# Tuning an antibody against a DUF2442 protein

The target is a bacterial DUF2442 domain-containing protein.

Target sequence: MIVPKIKTAVVADQNTLVITFDNGEVKQYNISRLLTNEVFSPLKNQAFFKNVKVEPGGYAVYWNDMIDISEYELWKNGISDNSLNA

Starting antibody Fv, with VH and VL each numbered sequentially: VH: EVQLVQSGAEVKKPGASVKVSCKASGYTLTNDTFHWVRQAPGQGLEWIGGILPLADFTYYRRKFQGRVTMTADTSTSTVYMELSSLRSEDTAVYYCARSDFGSSELIRALVYWGQGTLVTVSS VL: DVQVTQSPSSLSASVGDRVTITCRSSQSLLYSNGRNRLSWYLHKPGKAPQLLIYDASNRASGVPDRFSGSGSGTDFTLTISSLQPEDFATYYCLQSLSLPRTFGQGTKVEIK

Every structure and change in binding described here is predicted by computation, not measured.

## 1. What do VH L54→I, F101→Y, L106→T and R108→T do?

Prediction: Binding is reduced, so the starting design remains the current lead. There, VH R108 forms salt bridges with target E55 and D68, while VH F101 and L106 rest against target Y62. Losing charge and nonpolar surface may hurt, but the mutant cannot be placed reliably on the target.

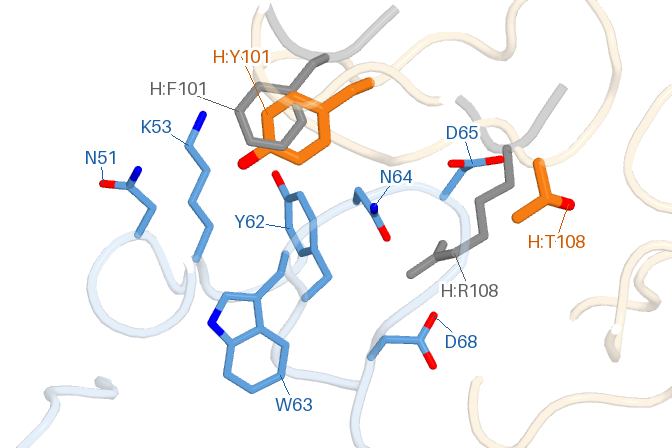
VH F101→Y and R108→T near target Y62 and D68, with old side chains gray, new ones orange and target residues blue. Here and below, any dashes link polar atoms that lie close in one sampled model; a bond that most other predictions lack is treated as absent in the text.

## 2. How about VH N31→Q and S99→K?

Prediction: Affinity falls sharply, and the mutant has no trustworthy bound model. In the current lead, VH N31 hydrogen-bonds to target N51, and the small VH S99 sits against target D65. Lysine would complement that acid's charge, but may be too long to fit.

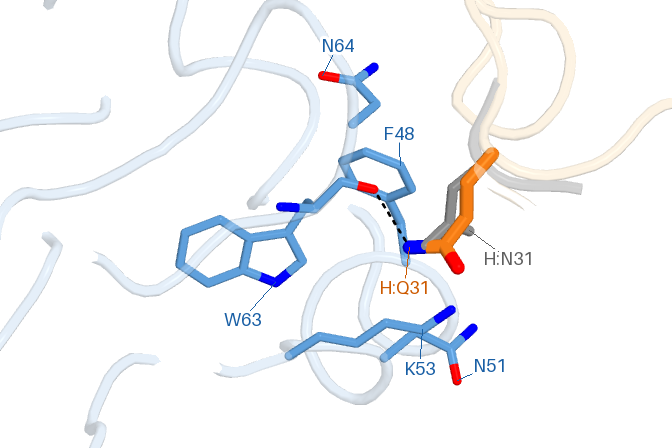
VH N31→Q near target F48, N51 and N64.

## 3. What happens with VH A55→V and S104→G, plus VL S32→G and R35→K?

Prediction: Binding is greatly improved, and all four swaps enter the current lead. VH A55 touches only target P42, whereas valine also reaches N45 and F48, plausibly filling out a largely nonpolar patch.

The other three positions make little or no contact. However, VL Y31, next to the new glycine, gains hydrogen bonds to the backbone of target D68 and S70, even as bonds to target N51 and E55 disappear elsewhere. Both packing and loop flexibility may contribute.

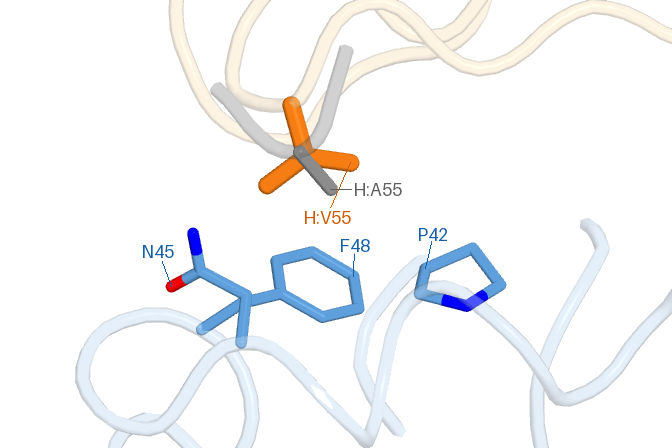
VH A55→V near target P42, N45 and F48.

## 4. Do VH L54→T, F101→Y and R108→S, with VL L99→T, matter?

Prediction: Binding is about unchanged, and the current lead stays. VH 108 loses both salt bridges, VH 54 leaves target F48, and VL 99 loosens from target V39 and M66. New contacts may compensate, including VH Y101 against target K53 and a hydrogen bond from VH Y59 to the target V39 backbone.

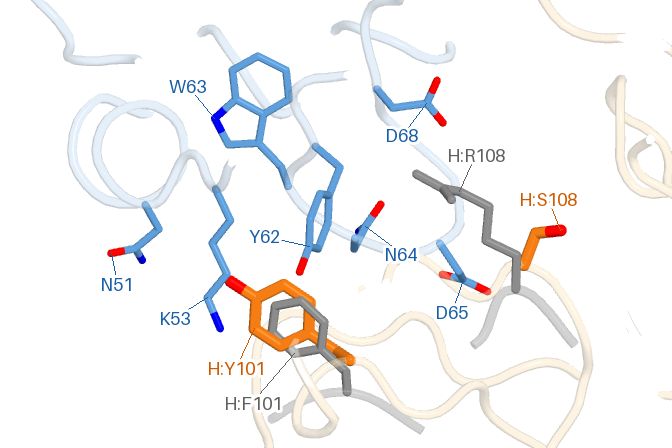
VH F101→Y and R108→S near target K53, Y62 and D68.

## 5. What follows from VH N31→L and T33→D?

Prediction: This mutant is a poorer binder. Leucine gives up the asparagine's packing against target F48. VH T33 hydrogen-bonds to target N64 and D65, but aspartate keeps only the first bond and puts a negative charge beside D65, where repulsion is likely.

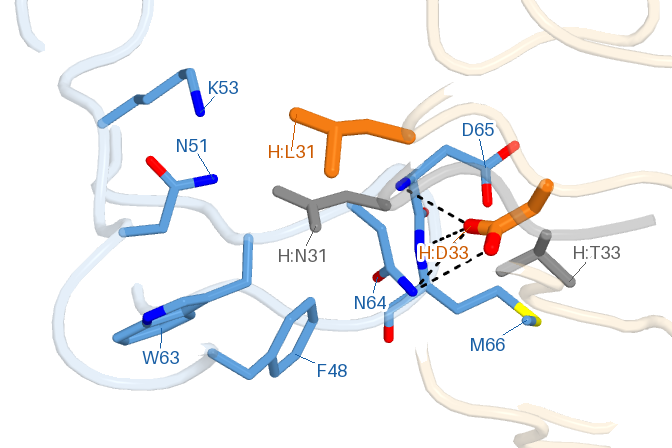
VH T33→D and N31→L near target F48, N64 and D65.

## 6. And VH N31→F with S99→T?

Prediction: Affinity falls. Phenylalanine keeps the contact with target F48 and adds N51, and threonine still meets target D65. The contacts offer no clear explanation, although VH T33 loses its hydrogen bond to target N64.

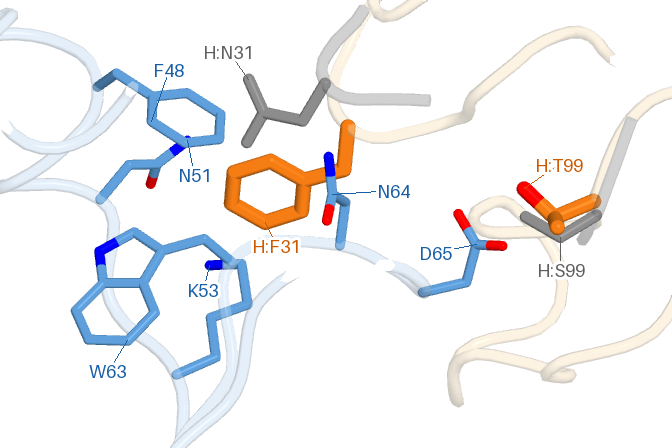
VH N31→F and S99→T near target F48, N51 and D65.

## 7. How do VH L106→I and VL G32→S fare?

Prediction: Binding is reduced. Isoleucine stays on target Y62 but trades N64 and D65 for E55. The restored serine hydrogen-bonds to target S70, yet its VL neighbors lose contacts with target I69 and E71. One new bond may not repay a disturbed loop.

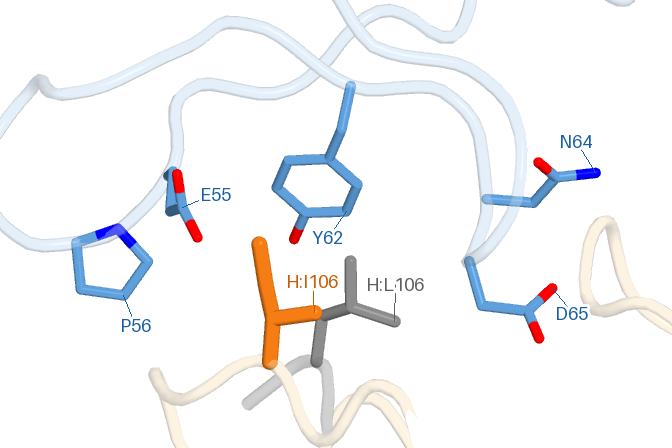
VH L106→I near target E55, Y62 and D65.

## 8. What about VH L52→W and VL R101→Y?

Prediction: This is a far poorer binder. VH L52 lies against target P42 and F48; the bulkier tryptophan leaves P42 and reaches W63, N64 and I67. Several nearby VH contacts vanish, which suggests crowding. The VL tyrosine also lacks arginine's hydrogen bond to the target D65 backbone, so either swap could be responsible.

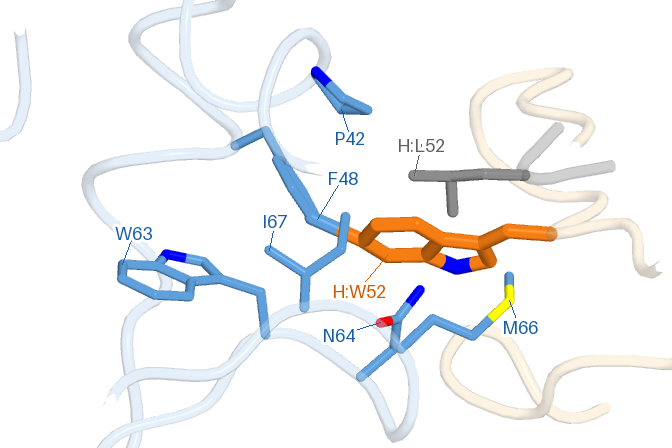
VH L52→W near target P42, F48 and W63.

## 9. What comes of VH H35→M, L52→F, Y59→F and R108→Q?

Prediction: Affinity falls steeply. In the current lead, VH H35 hydrogen-bonds to target D65, and VH R108 pairs with target E55 and D68. Removing both partners of this acidic surface may be costly, but the mutant's position is too uncertain to show its contacts.

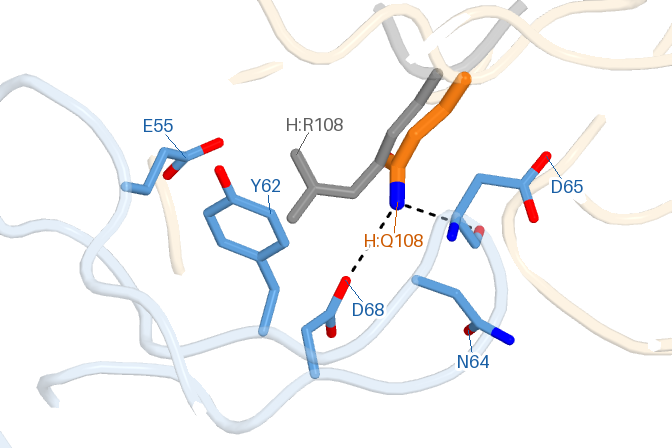
VH R108→Q near target E55, D65 and D68.

## 10. Where do VH Y59→Q and R108→K take the design?

Prediction: Binding is reduced. Glutamine only grazes target E38 and V39, where the tyrosine rests. Lysine keeps the salt bridge to target D68 but loses E55, which VL K35 picks up. Since both acids still have partners, lost packing may be part of the cost.

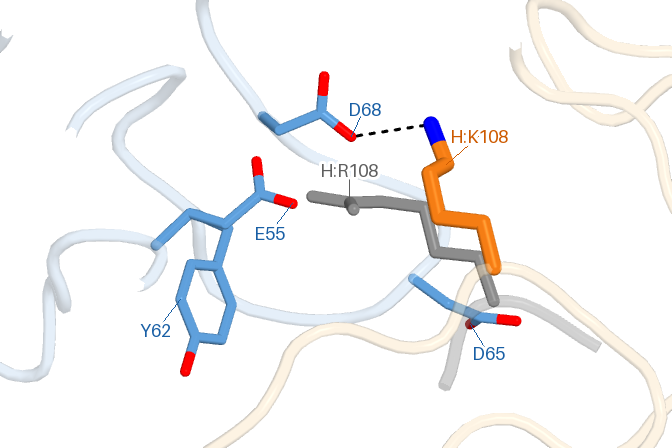
VH R108→K near target E55, D65 and D68.

## 11. What is the effect of VH L54→K and VL G32→M?

Prediction: Binding is greatly reduced. Lysine largely gives up leucine's nonpolar contact with target F48. Methionine presses against target S70 and Y72, which glycine only skims, but its VL neighbors lose contacts with target D68, I69 and E71. As with serine, a side chain here seems to unsettle the loop.

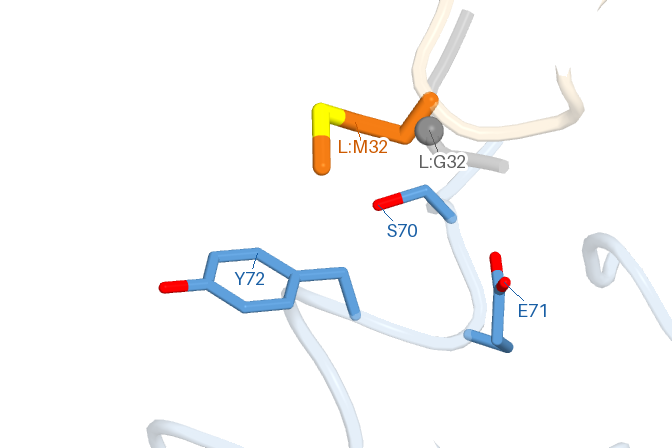
VL G32→M near target S70, E71 and Y72.

## 12. How about VH T33→V and VL K35→R?

Prediction: Affinity rises, and both swaps join the current lead. Valine has threonine's shape without its hydroxyl, so it gives up hydrogen bonds to target N64 and D65 and fits against N64 and M66. A nonpolar group may be easier to bury beside that methionine. The restored VL arginine brushes target Y59, where lysine has no lasting contact, and may also contribute.

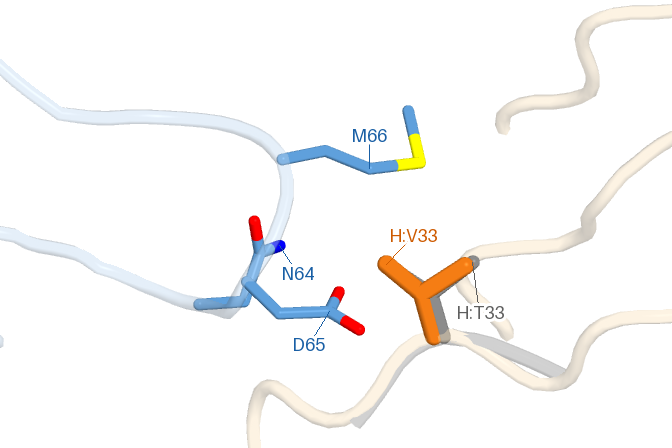
VH T33→V near target N64, D65 and M66.

## 13. What do VH N31→R and VL Y31→R change?

Prediction: Affinity holds roughly level, and neither swap is kept. The VH arginine leaves target F48 for N51, K53 and W63. The VL arginine forms a salt bridge with target D68 but sacrifices tyrosine's packing along D68, I69 and S70. Gains and losses appear to cancel.

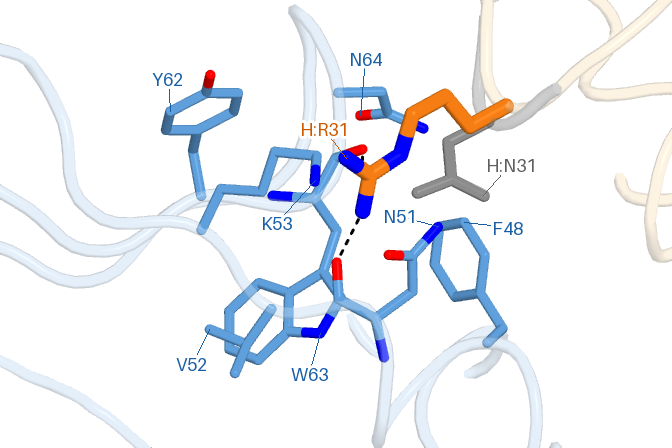
VH N31→R near target F48, N51, K53 and W63.

## 14. What happens with VH V33→T and L106→T, plus VL Y31→N and L99→T?

Prediction: The mutant is a poorer binder. The VH threonines add hydrogen bonds to target E55, N64 and D65. But the short VL asparagine hardly reaches target D68 and S70, both held by tyrosine, and VL 99 loses target V39. The new polar bonds apparently cannot replace what is lost.

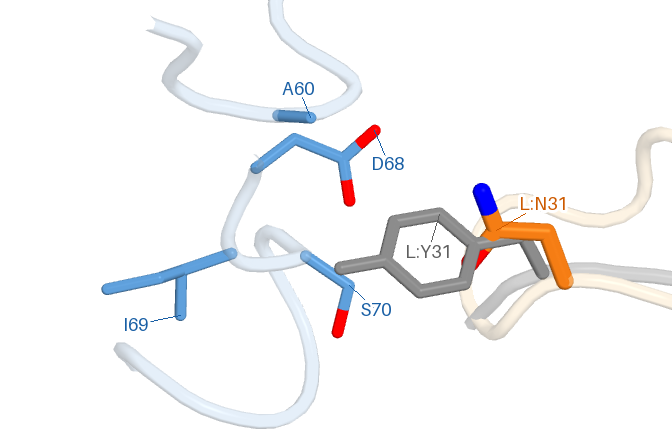
VL Y31→N near target D68, I69 and S70.

## 15. How do VH S99→A and VL N33→T fare?

Prediction: This mutant is a better binder and becomes the current lead. VL N33 offers just a backbone hydrogen bond to target E71. Threonine keeps it, adds hydrogen bonds to target K5 and E71, and nestles against V3 and Y72. Its hydroxyl and methyl seem well matched to this mixed surface. VH A99 touches target D65 as serine does, and its share of the gain is unknown.

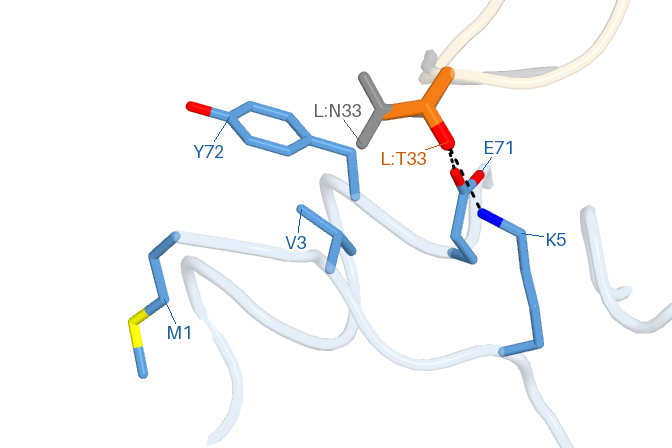
VL N33→T near target V3, K5, E71 and Y72.

## 16. What about VH F57→N and VL Y31→F?

Prediction: Binding is essentially unchanged, so the current lead stands. Asparagine exchanges packing against target E38 and M66 for a hydrogen bond to S41. The VL phenylalanine loses tyrosine's hydrogen bonds but covers target A60, D68, I69 and S70, suggesting that the ring does much of the work.

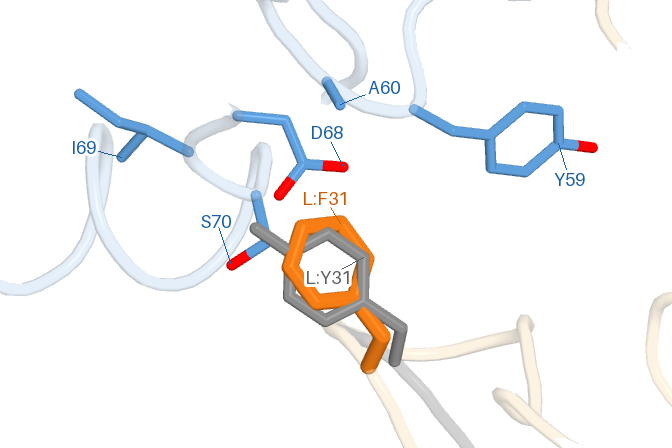
VL Y31→F near target A60, D68, I69 and S70.

## 17. What comes of VH N31→Q and VL G34→K?

Prediction: Affinity barely moves, and neither swap is carried forward. Glutamine stays on target F48 and adds hydrogen bonds to N51 and the W63 backbone. Lysine leans on target Y59, which glycine only grazes, while VL T33 loses its bond to target K5. Glutamine's tolerance here points to VH S99→K as the likelier problem in mutant 2, though the backgrounds differ.

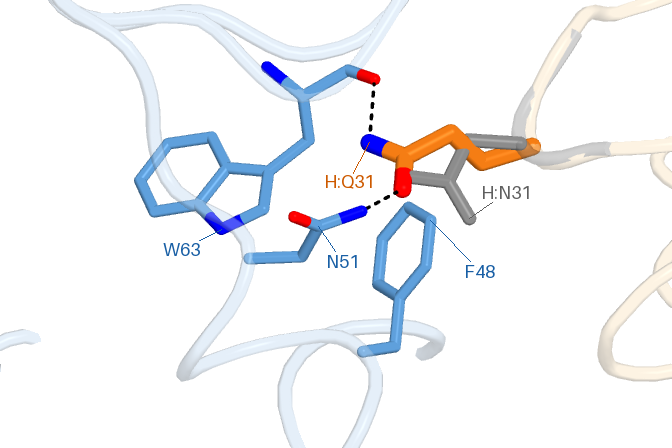
VH N31→Q near target F48, N51 and W63.

## The resulting design

Mutant 15 is the best overall and a far better predicted binder than the start. It carries VH T33→V, A55→V, S99→A and S104→G, with VL S32→G and N33→T.

Final sequence: VH: EVQLVQSGAEVKKPGASVKVSCKASGYTLTNDVFHWVRQAPGQGLEWIGGILPLVDFTYYRRKFQGRVTMTADTSTSTVYMELSSLRSEDTAVYYCARADFGSGELIRALVYWGQGTLVTVSS VL: DVQVTQSPSSLSASVGDRVTITCRSSQSLLYGTGRNRLSWYLHKPGKAPQLLIYDASNRASGVPDRFSGSGSGTDFTLTISSLQPEDFATYYCLQSLSLPRTFGQGTKVEIK

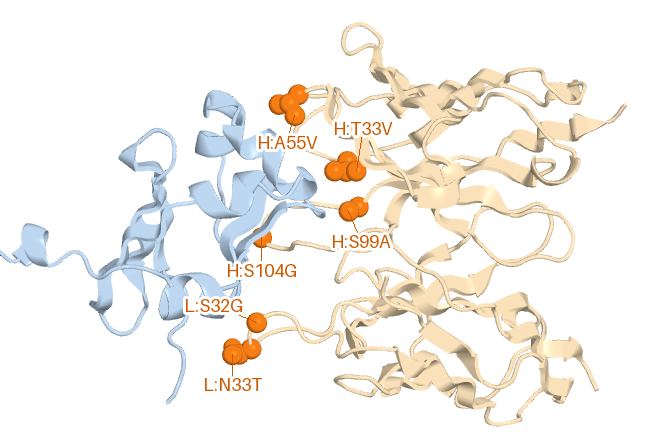
The final complex, with the target pale blue, the binder pale orange and side chains that differ from the start as orange spheres.

## What this target wants

Because every mutant combines swaps, preferences at single positions are inferences. The predictions favor medium-sized nonpolar side chains over target P42, F48 and M66, supplied by VH V33, L52, L54 and V55. They also favor VH L106 against target Y62 and a small residue at VH 99.

Around the target acids E55, D65 and D68, the favored design places hydrogen-bond donors and positive charges: VH H35 and R108, and VL R35, R37 and R101. Not all are indispensable, since one mutant loses VH R108 with little predicted change.

Along target D68 to Y72, the predictions favor an aromatic ring at VL 31 (arginine also seems tolerated), glycine at VL 32 and threonine at VL 33.

They disfavor an acid at VH 33, extra bulk at VH 52 or 99, large nonpolar residues at VH 31, and the side chains tried at VL 32. Extra hydrogen bonds alone do not ensure higher predicted affinity, especially when neighboring contacts are lost.